Q: What is the starting design, and how does it sit?

A: It is a nanobody against a mono/diheme cytochrome c family protein from Mucilaginibacter. All structures and binding outcomes here are computational estimates, and none has been measured.

Q: The target sequence is: MKWKAIGLFALAVVGLAACQSESDLEFARYYAGGKVVYQSKCQNCHGSDGKGLGALIPPLTDLSKYKTDKVAMACLIKYGSSKSLNTAANTFGDKMPATDLPTVDIAKVTTYVTNSYGNKQGTTTTQQAEEYLKKCR

The starting nanobody is: EVQLVESGGGLVQAGGSLRLSCAASGSISNSWAIGWYRQAPGKQRVVVASILGNGMILYSNSVKGRFTISRDNAKNTVYLQMNSLKPEDTAVYYCWLKDNSGEQYWGQGTQVTVSS

This is the structural model for those sequences.
Amino acid sequence: MKWKAIGLFALAVVGLAACQSESDLEFARYYAGGKVVYQSKCQNCHGSDGKGLGALIPPLTDLSKYKTDKVAMACLIKYGSSKSLNTAANTFGDKMPATDLPTVDIAKVTTYVTNSYGNKQGTTTTQQAEEYLKKCR
Amino acid sequence: EVQLVESGGGLVQAGGSLRLSCAASGSISNSWAIGWYRQAPGKQRVVVASILGNGMILYSNSVKGRFTISRDNAKNTVYLQMNSLKPEDTAVYYCWLKDNSGEQYWGQGTQVTVSS
């Protein structure tokens, strides 16, 4: 009779680990797919290290302003910028061009960049990216 | 192994022009970023102009309208045409490549001196 109780505890532990691994697997899929999109569409400008290019192309090492404004990030990736991005210390030379990316790839690349180069913001799903893109002006 | 050799530096009066060349040897790809950096005395090395792997051309604000970057793929050569030169343009100019893995390659540099 005690052996059946041990088996039930072992199954419960496996079930909890499987639930946690599904969330991790989702992140891993979006992150890995996002890296591929980044290499194809972003890396030529922002670099494999996300450091940009001096005063010409901004770095991706601090995306904290987009943590609370994911709409702005999704819209920037889809449609580009209308003007140069500026900081108090720097005026970057050119606009960010629009991408020709579908919504799923925007979600993937957003997940990749917001969890790379010193950022950690979690998964951006395709459903979330759809919602954000509806709010672009 | 990629090697970069700059030429065309020298002394020029303000308002003058100079053309820098950078010959690349070895196996390089048109998908790599190429460009020019400069280092003025006592300053950090900074980017001046670049041609990105997608063909996009970028200039620093200090040289826009005066400098033109170009490449000749048949000769594996990058050029920087520098017009309306100012004393502030005095620096060592470095040819630069960045491959798809982010590895950077530098030339030895060529001195440009602009006298008033």

Which residues meet?

A: Numbering runs sequentially along each chain, not by an antibody scheme. In the binder's CDR2, Leu52 rests on target Cys45, and Leu58 on target Leu56, Ile57 and Asp94. In CDR3, Trp96 meets target Leu53, Lys98 forms a salt bridge with target Asp49, and Ser101 makes a backbone hydrogen bond to target Ser48. From the framework, Val47 lies against target Leu53, Gly54 and Leu56, while Lys64 hydrogen-bonds to the backbone of target Gly93. Every swap is in the binder and is judged against the template, the best design so far.

Q: What does Ser50→Trp + Gly102→Asn do?

A: Ser50 grazes target Leu53, and Gly102 grazes target Ser48. Computed binding goes down sharply, and no reliable pose emerges. Tryptophan may be too bulky here, though either swap could be responsible.

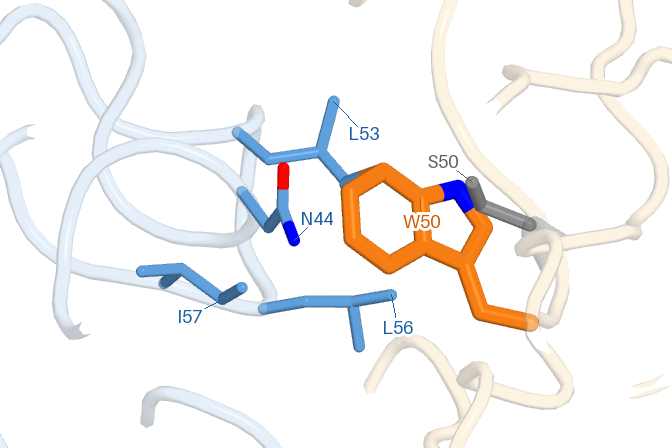
Ser50→Trp near target Asn44, Leu53, Leu56 and Ile57, with the old side chain gray, the new one orange and the target blue. Only one of the repeated predictions is pictured each time, with dashes for its possible hydrogen bonds; the text goes by what most predictions agree on, which may be fewer bonds.

Q: And Asn54→Phe + Gly102→Ala?

A: Asn54 brushes target Asn44 and Cys45, and Gly102 again brushes target Ser48. The pair is predicted to be advantageous and becomes the template. Ala102 rests on target Asp49 and makes a backbone hydrogen bond to target Ser48, while Phe54 finds no steady partner. Elsewhere, binder Gly53 and Asn100 gain backbone bonds to target Asn44 and Ser48 respectively, and binder Met56 meets target Cys45. Both loops seem to settle closer, but the credit cannot be divided.

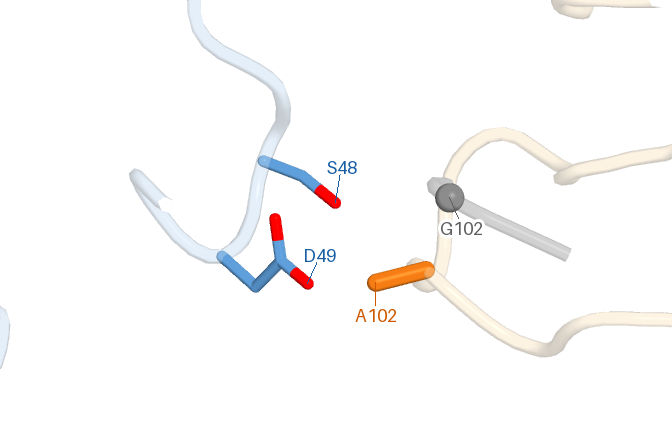
Gly102→Ala beside target Ser48 and Asp49.

Q: What about Leu52→Ser + Tyr59→Asp?

A: Leu52 lies against target Asn44 and Cys45, and Tyr59 skims target Leu56. This is expected to reduce affinity greatly, leaving the pose uncertain. Serine may offer too little nonpolar surface, or aspartate may sit badly near a leucine.

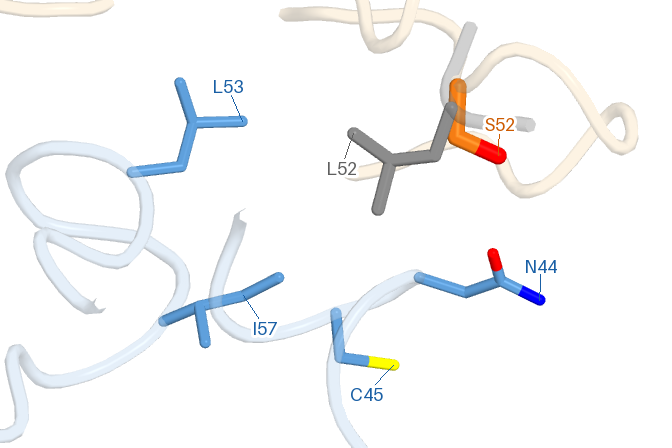
Leu52→Ser with target Asn44, Cys45, Leu53 and Ile57.

Q: How does Ile57→Ala + Ser101→Ala fare?

A: Binder Ile57 has no steady contact, and Ser101 now only grazes target Ser48. The swaps are predicted to be tolerated, and the template stays. The contacts are unchanged, suggesting that neither side chain contributes much.

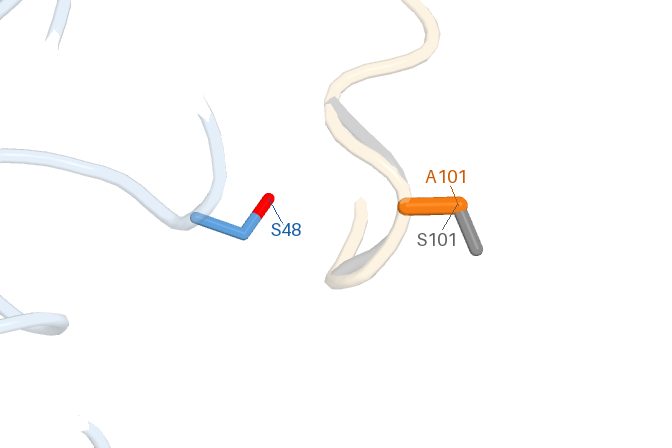
Ser101→Ala beside target Ser48.

Q: What happens with Asp99→Ser + Gln104→Glu?

A: Neither CDR3 residue touches the target steadily. Computed binding goes up, and both swaps join the template. The new residues make no steady contact either, so the contacts do not explain the gain.

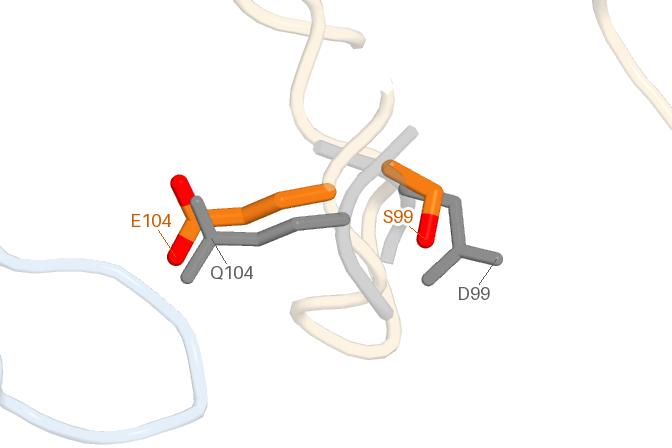
Asp99→Ser + Gln104→Glu, with no target residue close enough to draw.

Q: And Leu52→Arg + Gly53→Thr?

A: Leu52 covers target Asn44 and Cys45, and the backbone of Gly53 bonds to that asparagine. The pair is predicted to be severely damaging, with no dependable placement. A long charged side chain, or added bulk at the glycine, may obstruct this close approach.

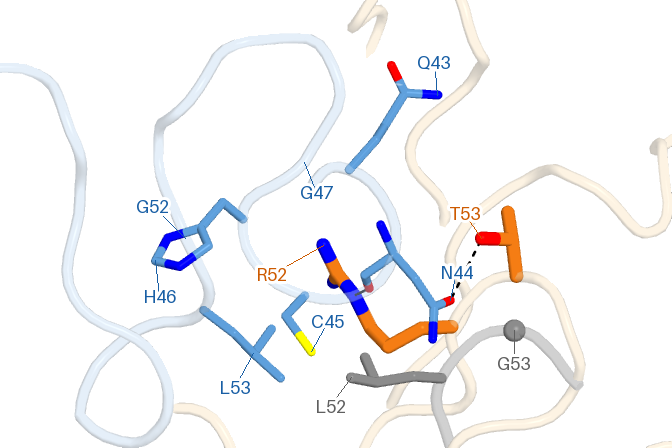
Leu52→Arg + Gly53→Thr near target Gln43, Asn44, Cys45 and His46.

Q: What does Leu58→Phe + Ser101→Lys change?

A: Leu58 leans on target Ile57, and Ser101 brushes target Ser48. Computed binding drops steeply. Phe58 reaches target Leu56, Ile57 and Asp94, but binder Val47 loses target Leu53, and Lys101 still only brushes the serine. The ring may displace neighboring packing, although the lysine cannot be cleared of blame.

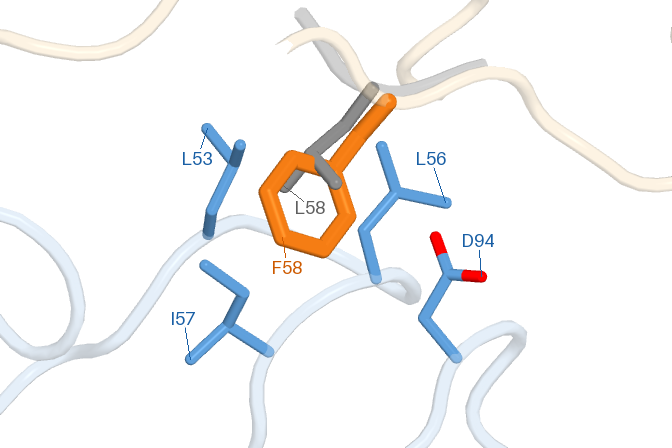
Leu58→Phe among target Leu53, Leu56, Ile57 and Asp94.

Q: What of Ser50→Trp + Tyr59→Asn?

A: The old residues lightly touch target Leu53 and Leu56 respectively. A large loss of affinity is expected, and the pose is unresolved. Trp50 has now fared badly with two different partners, which strengthens the suspicion of crowding.

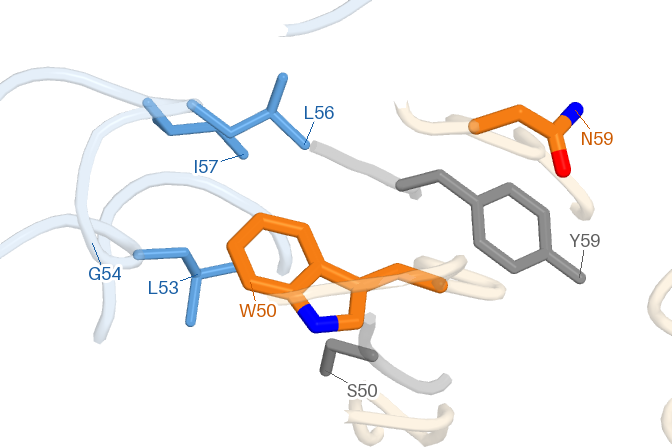
Ser50→Trp + Tyr59→Asn near target Leu53, Gly54, Leu56 and Ile57.

Q: And Lys98→Ser + Ala102→Asn?

A: Both engage target Asp49, the lysine by its salt bridge and the alanine by packing. Ala102 also bonds to target Ser48. The swaps are predicted to be very damaging, and no trustworthy pose remains. Serine cannot supply the lost positive charge, though Asn102, present in an earlier poor round, is also suspect.

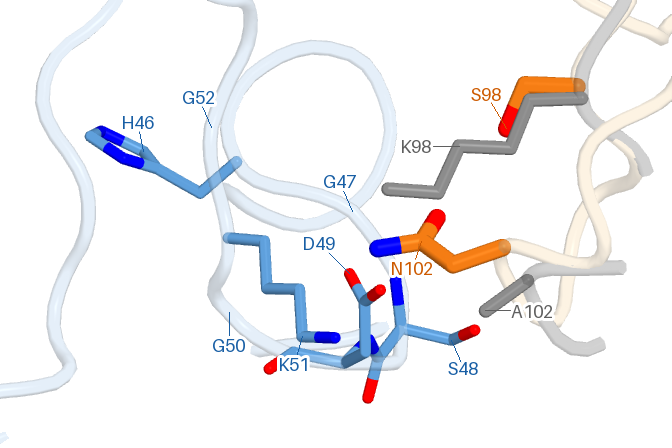
Lys98→Ser + Ala102→Asn laid onto the earlier design's pose, near target Ser48, Asp49 and Lys51.

Q: How about Ser31→Leu + Met56→Arg?

A: Ser31, in CDR1, skims target Asn44, and Met56 rests on target Cys45. This is expected to enhance affinity, and it becomes the template. Leu31 has no steady contact, and Arg56 only grazes target Cys45, Lys95 and Pro97. However, binder Trp32 now lies on target Asn44 and hydrogen-bonds to the backbones of target Gln43 and Asn44. Binder Leu52 and Gly53 let go of that asparagine, and Ala102 loses its hydrogen bond. The benefit probably comes indirectly, through the tryptophan.

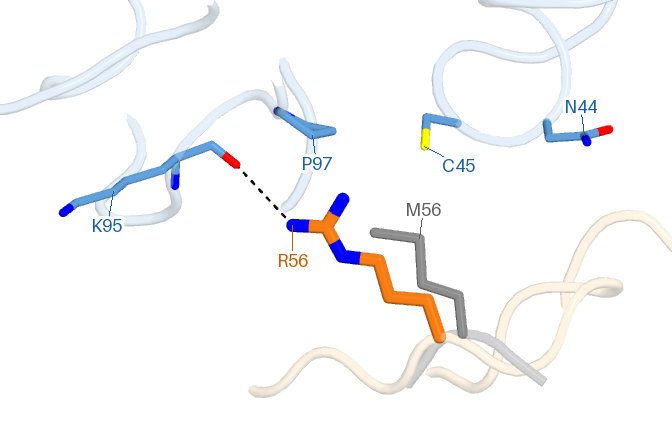
Met56→Arg near target Asn44, Cys45, Lys95 and Pro97.

Q: What does Tyr59→Gln + Ala102→Leu do?

A: Tyr59 brushes target Leu56, and Ala102 sits on target Asp49. Computed binding holds about level, so the template stays. Gln59 skims target Leu56 and Gly93, and Leu102 keeps the aspartate contact. Binder Leu58 and Lys64 regain target Asp94 and Gly93, perhaps offsetting Trp32's loss of target Cys45.

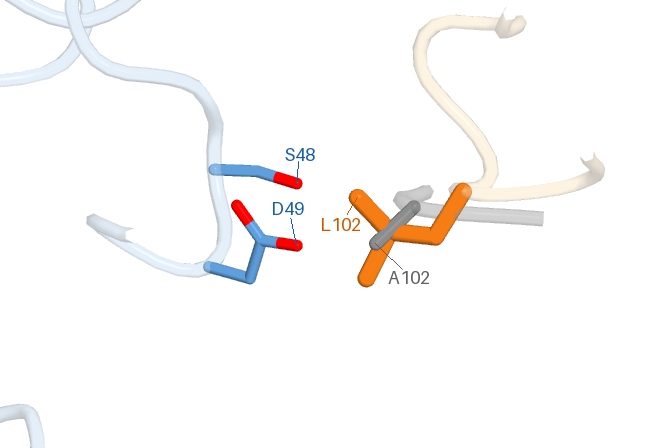
Ala102→Leu beside target Ser48 and Asp49.

Q: And Leu52→Val + Tyr59→Phe?

A: Leu52 now spans target Cys45 and Ile57, while Tyr59 grazes target Leu56. Computed binding goes down. Phe59 grazes the same leucine, but Val52 keeps only the isoleucine. Binder Trp32 and Phe54 lose target Cys45, and Trp32 also loses target Leu53. Valine may be too short to support this cluster.

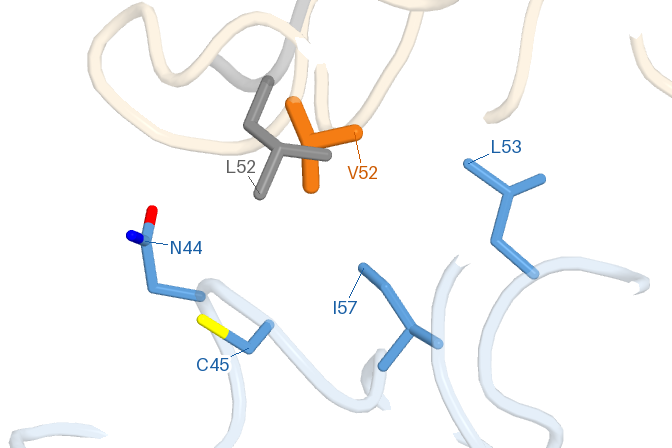
Leu52→Val with target Asn44, Cys45, Leu53 and Ile57.

Q: What about Phe54→Leu + Ala102→Leu?

A: In this template Phe54 lies on target Asn44 and Cys45, and Ala102 on target Asp49. The pair is predicted to be tolerated, without displacing the template. Leu54 gives up the cysteine but touches the asparagine and bonds to it through the backbone, while Leu102 keeps the aspartate. Small gains include binder Arg56 on target Pro97. An aromatic ring seems optional at 54.

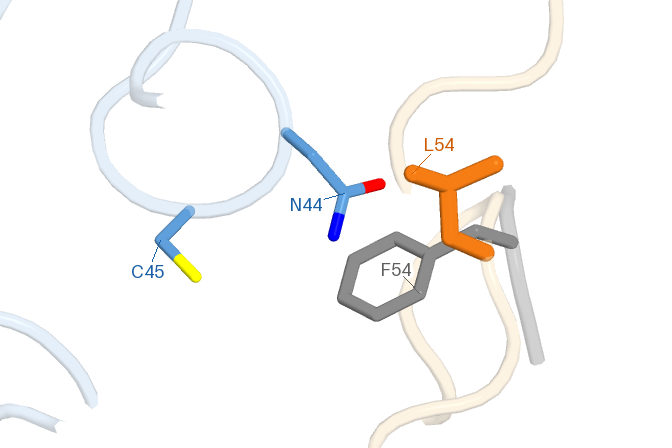
Phe54→Leu beside target Asn44 and Cys45.

Q: How does Leu52→Ile + Tyr59→Phe compare?

A: Again the leucine bridges target Cys45 and Ile57, and the tyrosine skims target Leu56. This is expected to reduce affinity. Ile52 keeps only the cysteine, and although binder Leu58 gains target Asp94, Trp32 and Phe54 lose the same contacts as with valine. Isoleucine matches leucine in size, so branching near the backbone may be the trouble. Both rounds also carry Phe59, which could equally be the cause.

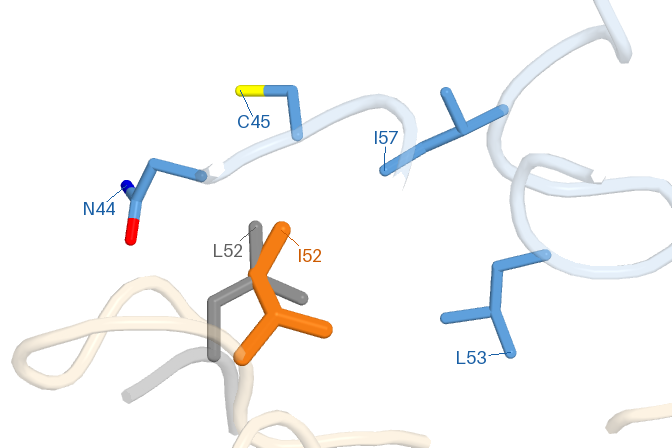
Leu52→Ile with target Asn44, Cys45, Leu53 and Ile57.

Q: And Trp96→Ser + Ala102→Glu?

A: Trp96 covers target Leu53, and Ala102 touches target Asp49. The swaps are predicted to be damaging. Ser96 has no steady contact. Glu102 hydrogen-bonds to target Ser48 and the backbone of target Asp49, but brings negative charge close to that aspartate, and binder Lys98 loses its salt bridge. Repulsion and lost packing plausibly outweigh the new bonds.

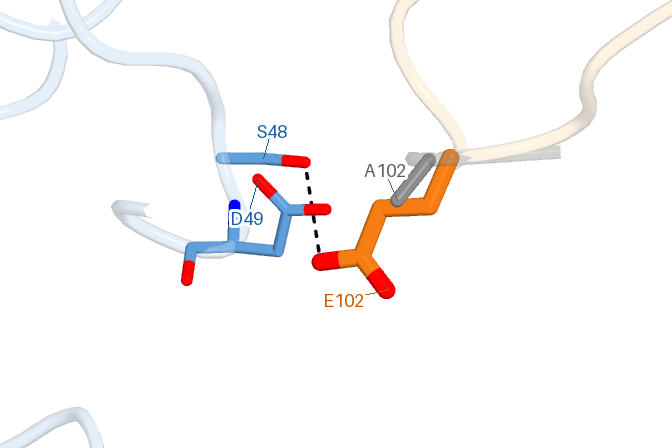
Ala102→Glu beside target Ser48 and Asp49.

Q: What happens with Trp96→Phe + Ser101→Glu?

A: Trp96 rests on target Leu53, and Ser101 grazes target Ser48. Little change in affinity is expected, and the template stays. Both contacts persist, and binder Val47 gains target Gly54. A smaller aromatic ring apparently covers the leucine well enough.

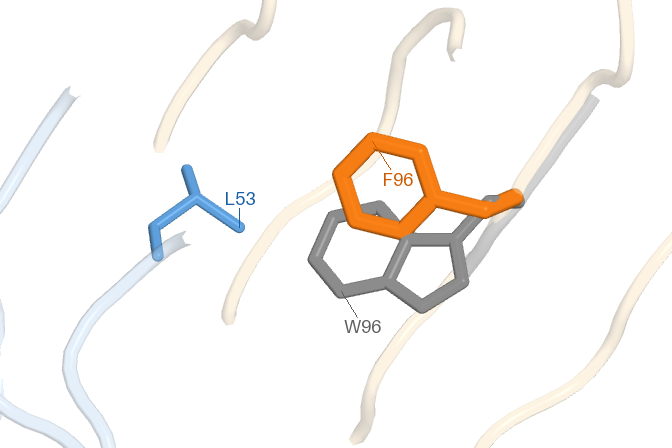
Trp96→Phe against target Leu53.

Q: What of Ser50→Arg + Lys98→Ser?

A: Ser50 brushes target Leu53, and Lys98 pairs with target Asp49. Computed binding falls a long way, with no convincing pose. Crowding at 50 and the missing salt bridge are both plausible causes.

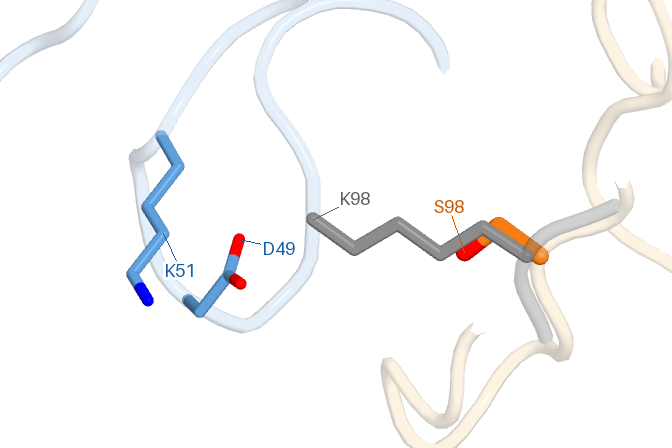
Lys98→Ser laid onto the earlier design's pose, near target Asp49 and Lys51.

Q: And Leu52→Thr + Lys98→Asn?

A: Leu52 contacts target Cys45 and Ile57, and Lys98 holds target Asp49. This is predicted to be heavily damaging, and the binder's position is left in doubt. Small, neutral polar residues probably replace neither the packing nor the charge pair.

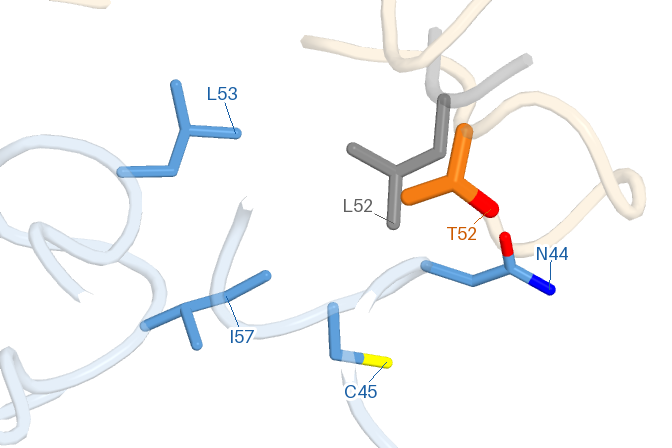
Leu52→Thr with target Asn44, Cys45, Leu53 and Ile57.

Q: Which design is best overall?

A: The template carrying Ser31→Leu + Asn54→Phe + Met56→Arg + Asp99→Ser + Gly102→Ala + Gln104→Glu. Its predicted binding is far better than the start's, and its interface is modelled with confidence.

Its sequence is: EVQLVESGGGLVQAGGSLRLSCAASGSISNLWAIGWYRQAPGKQRVVVASILGFGRILYSNSVKGRFTISRDNAKNTVYLQMNSLKPEDTAVYYCWLKSNSAEEYWGQGTQVTVSS

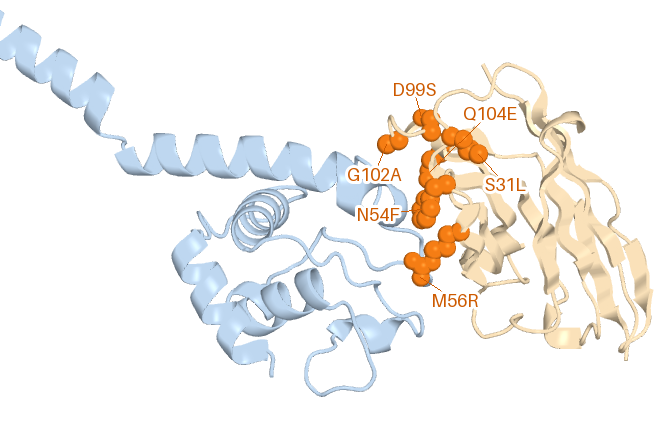
The whole final complex, with the target pale blue, the binder pale orange and side chains that differ from the start as orange spheres.

Q: What does this target want from a binder?

A: The predictions favor nonpolar cover for target Asn44, Cys45 and the loop holding Leu53, Leu56 and Ile57. On the binder, that means Trp32 with its hydrogen bonds to the target backbone, Val47, leucines at 52 and 58, phenylalanine or leucine at 54, and an aromatic ring at 96. At target Ser48 and Asp49, they favor the Lys98 salt bridge, the Asn100 backbone bond, and alanine or leucine at 102.

They disfavor replacing Leu52 or Lys98, adding bulk at 50, 53 or 58, shrinking 96 to serine, and putting asparagine or glutamate at 102. Because every swap came in a pair, these preferences remain inferences.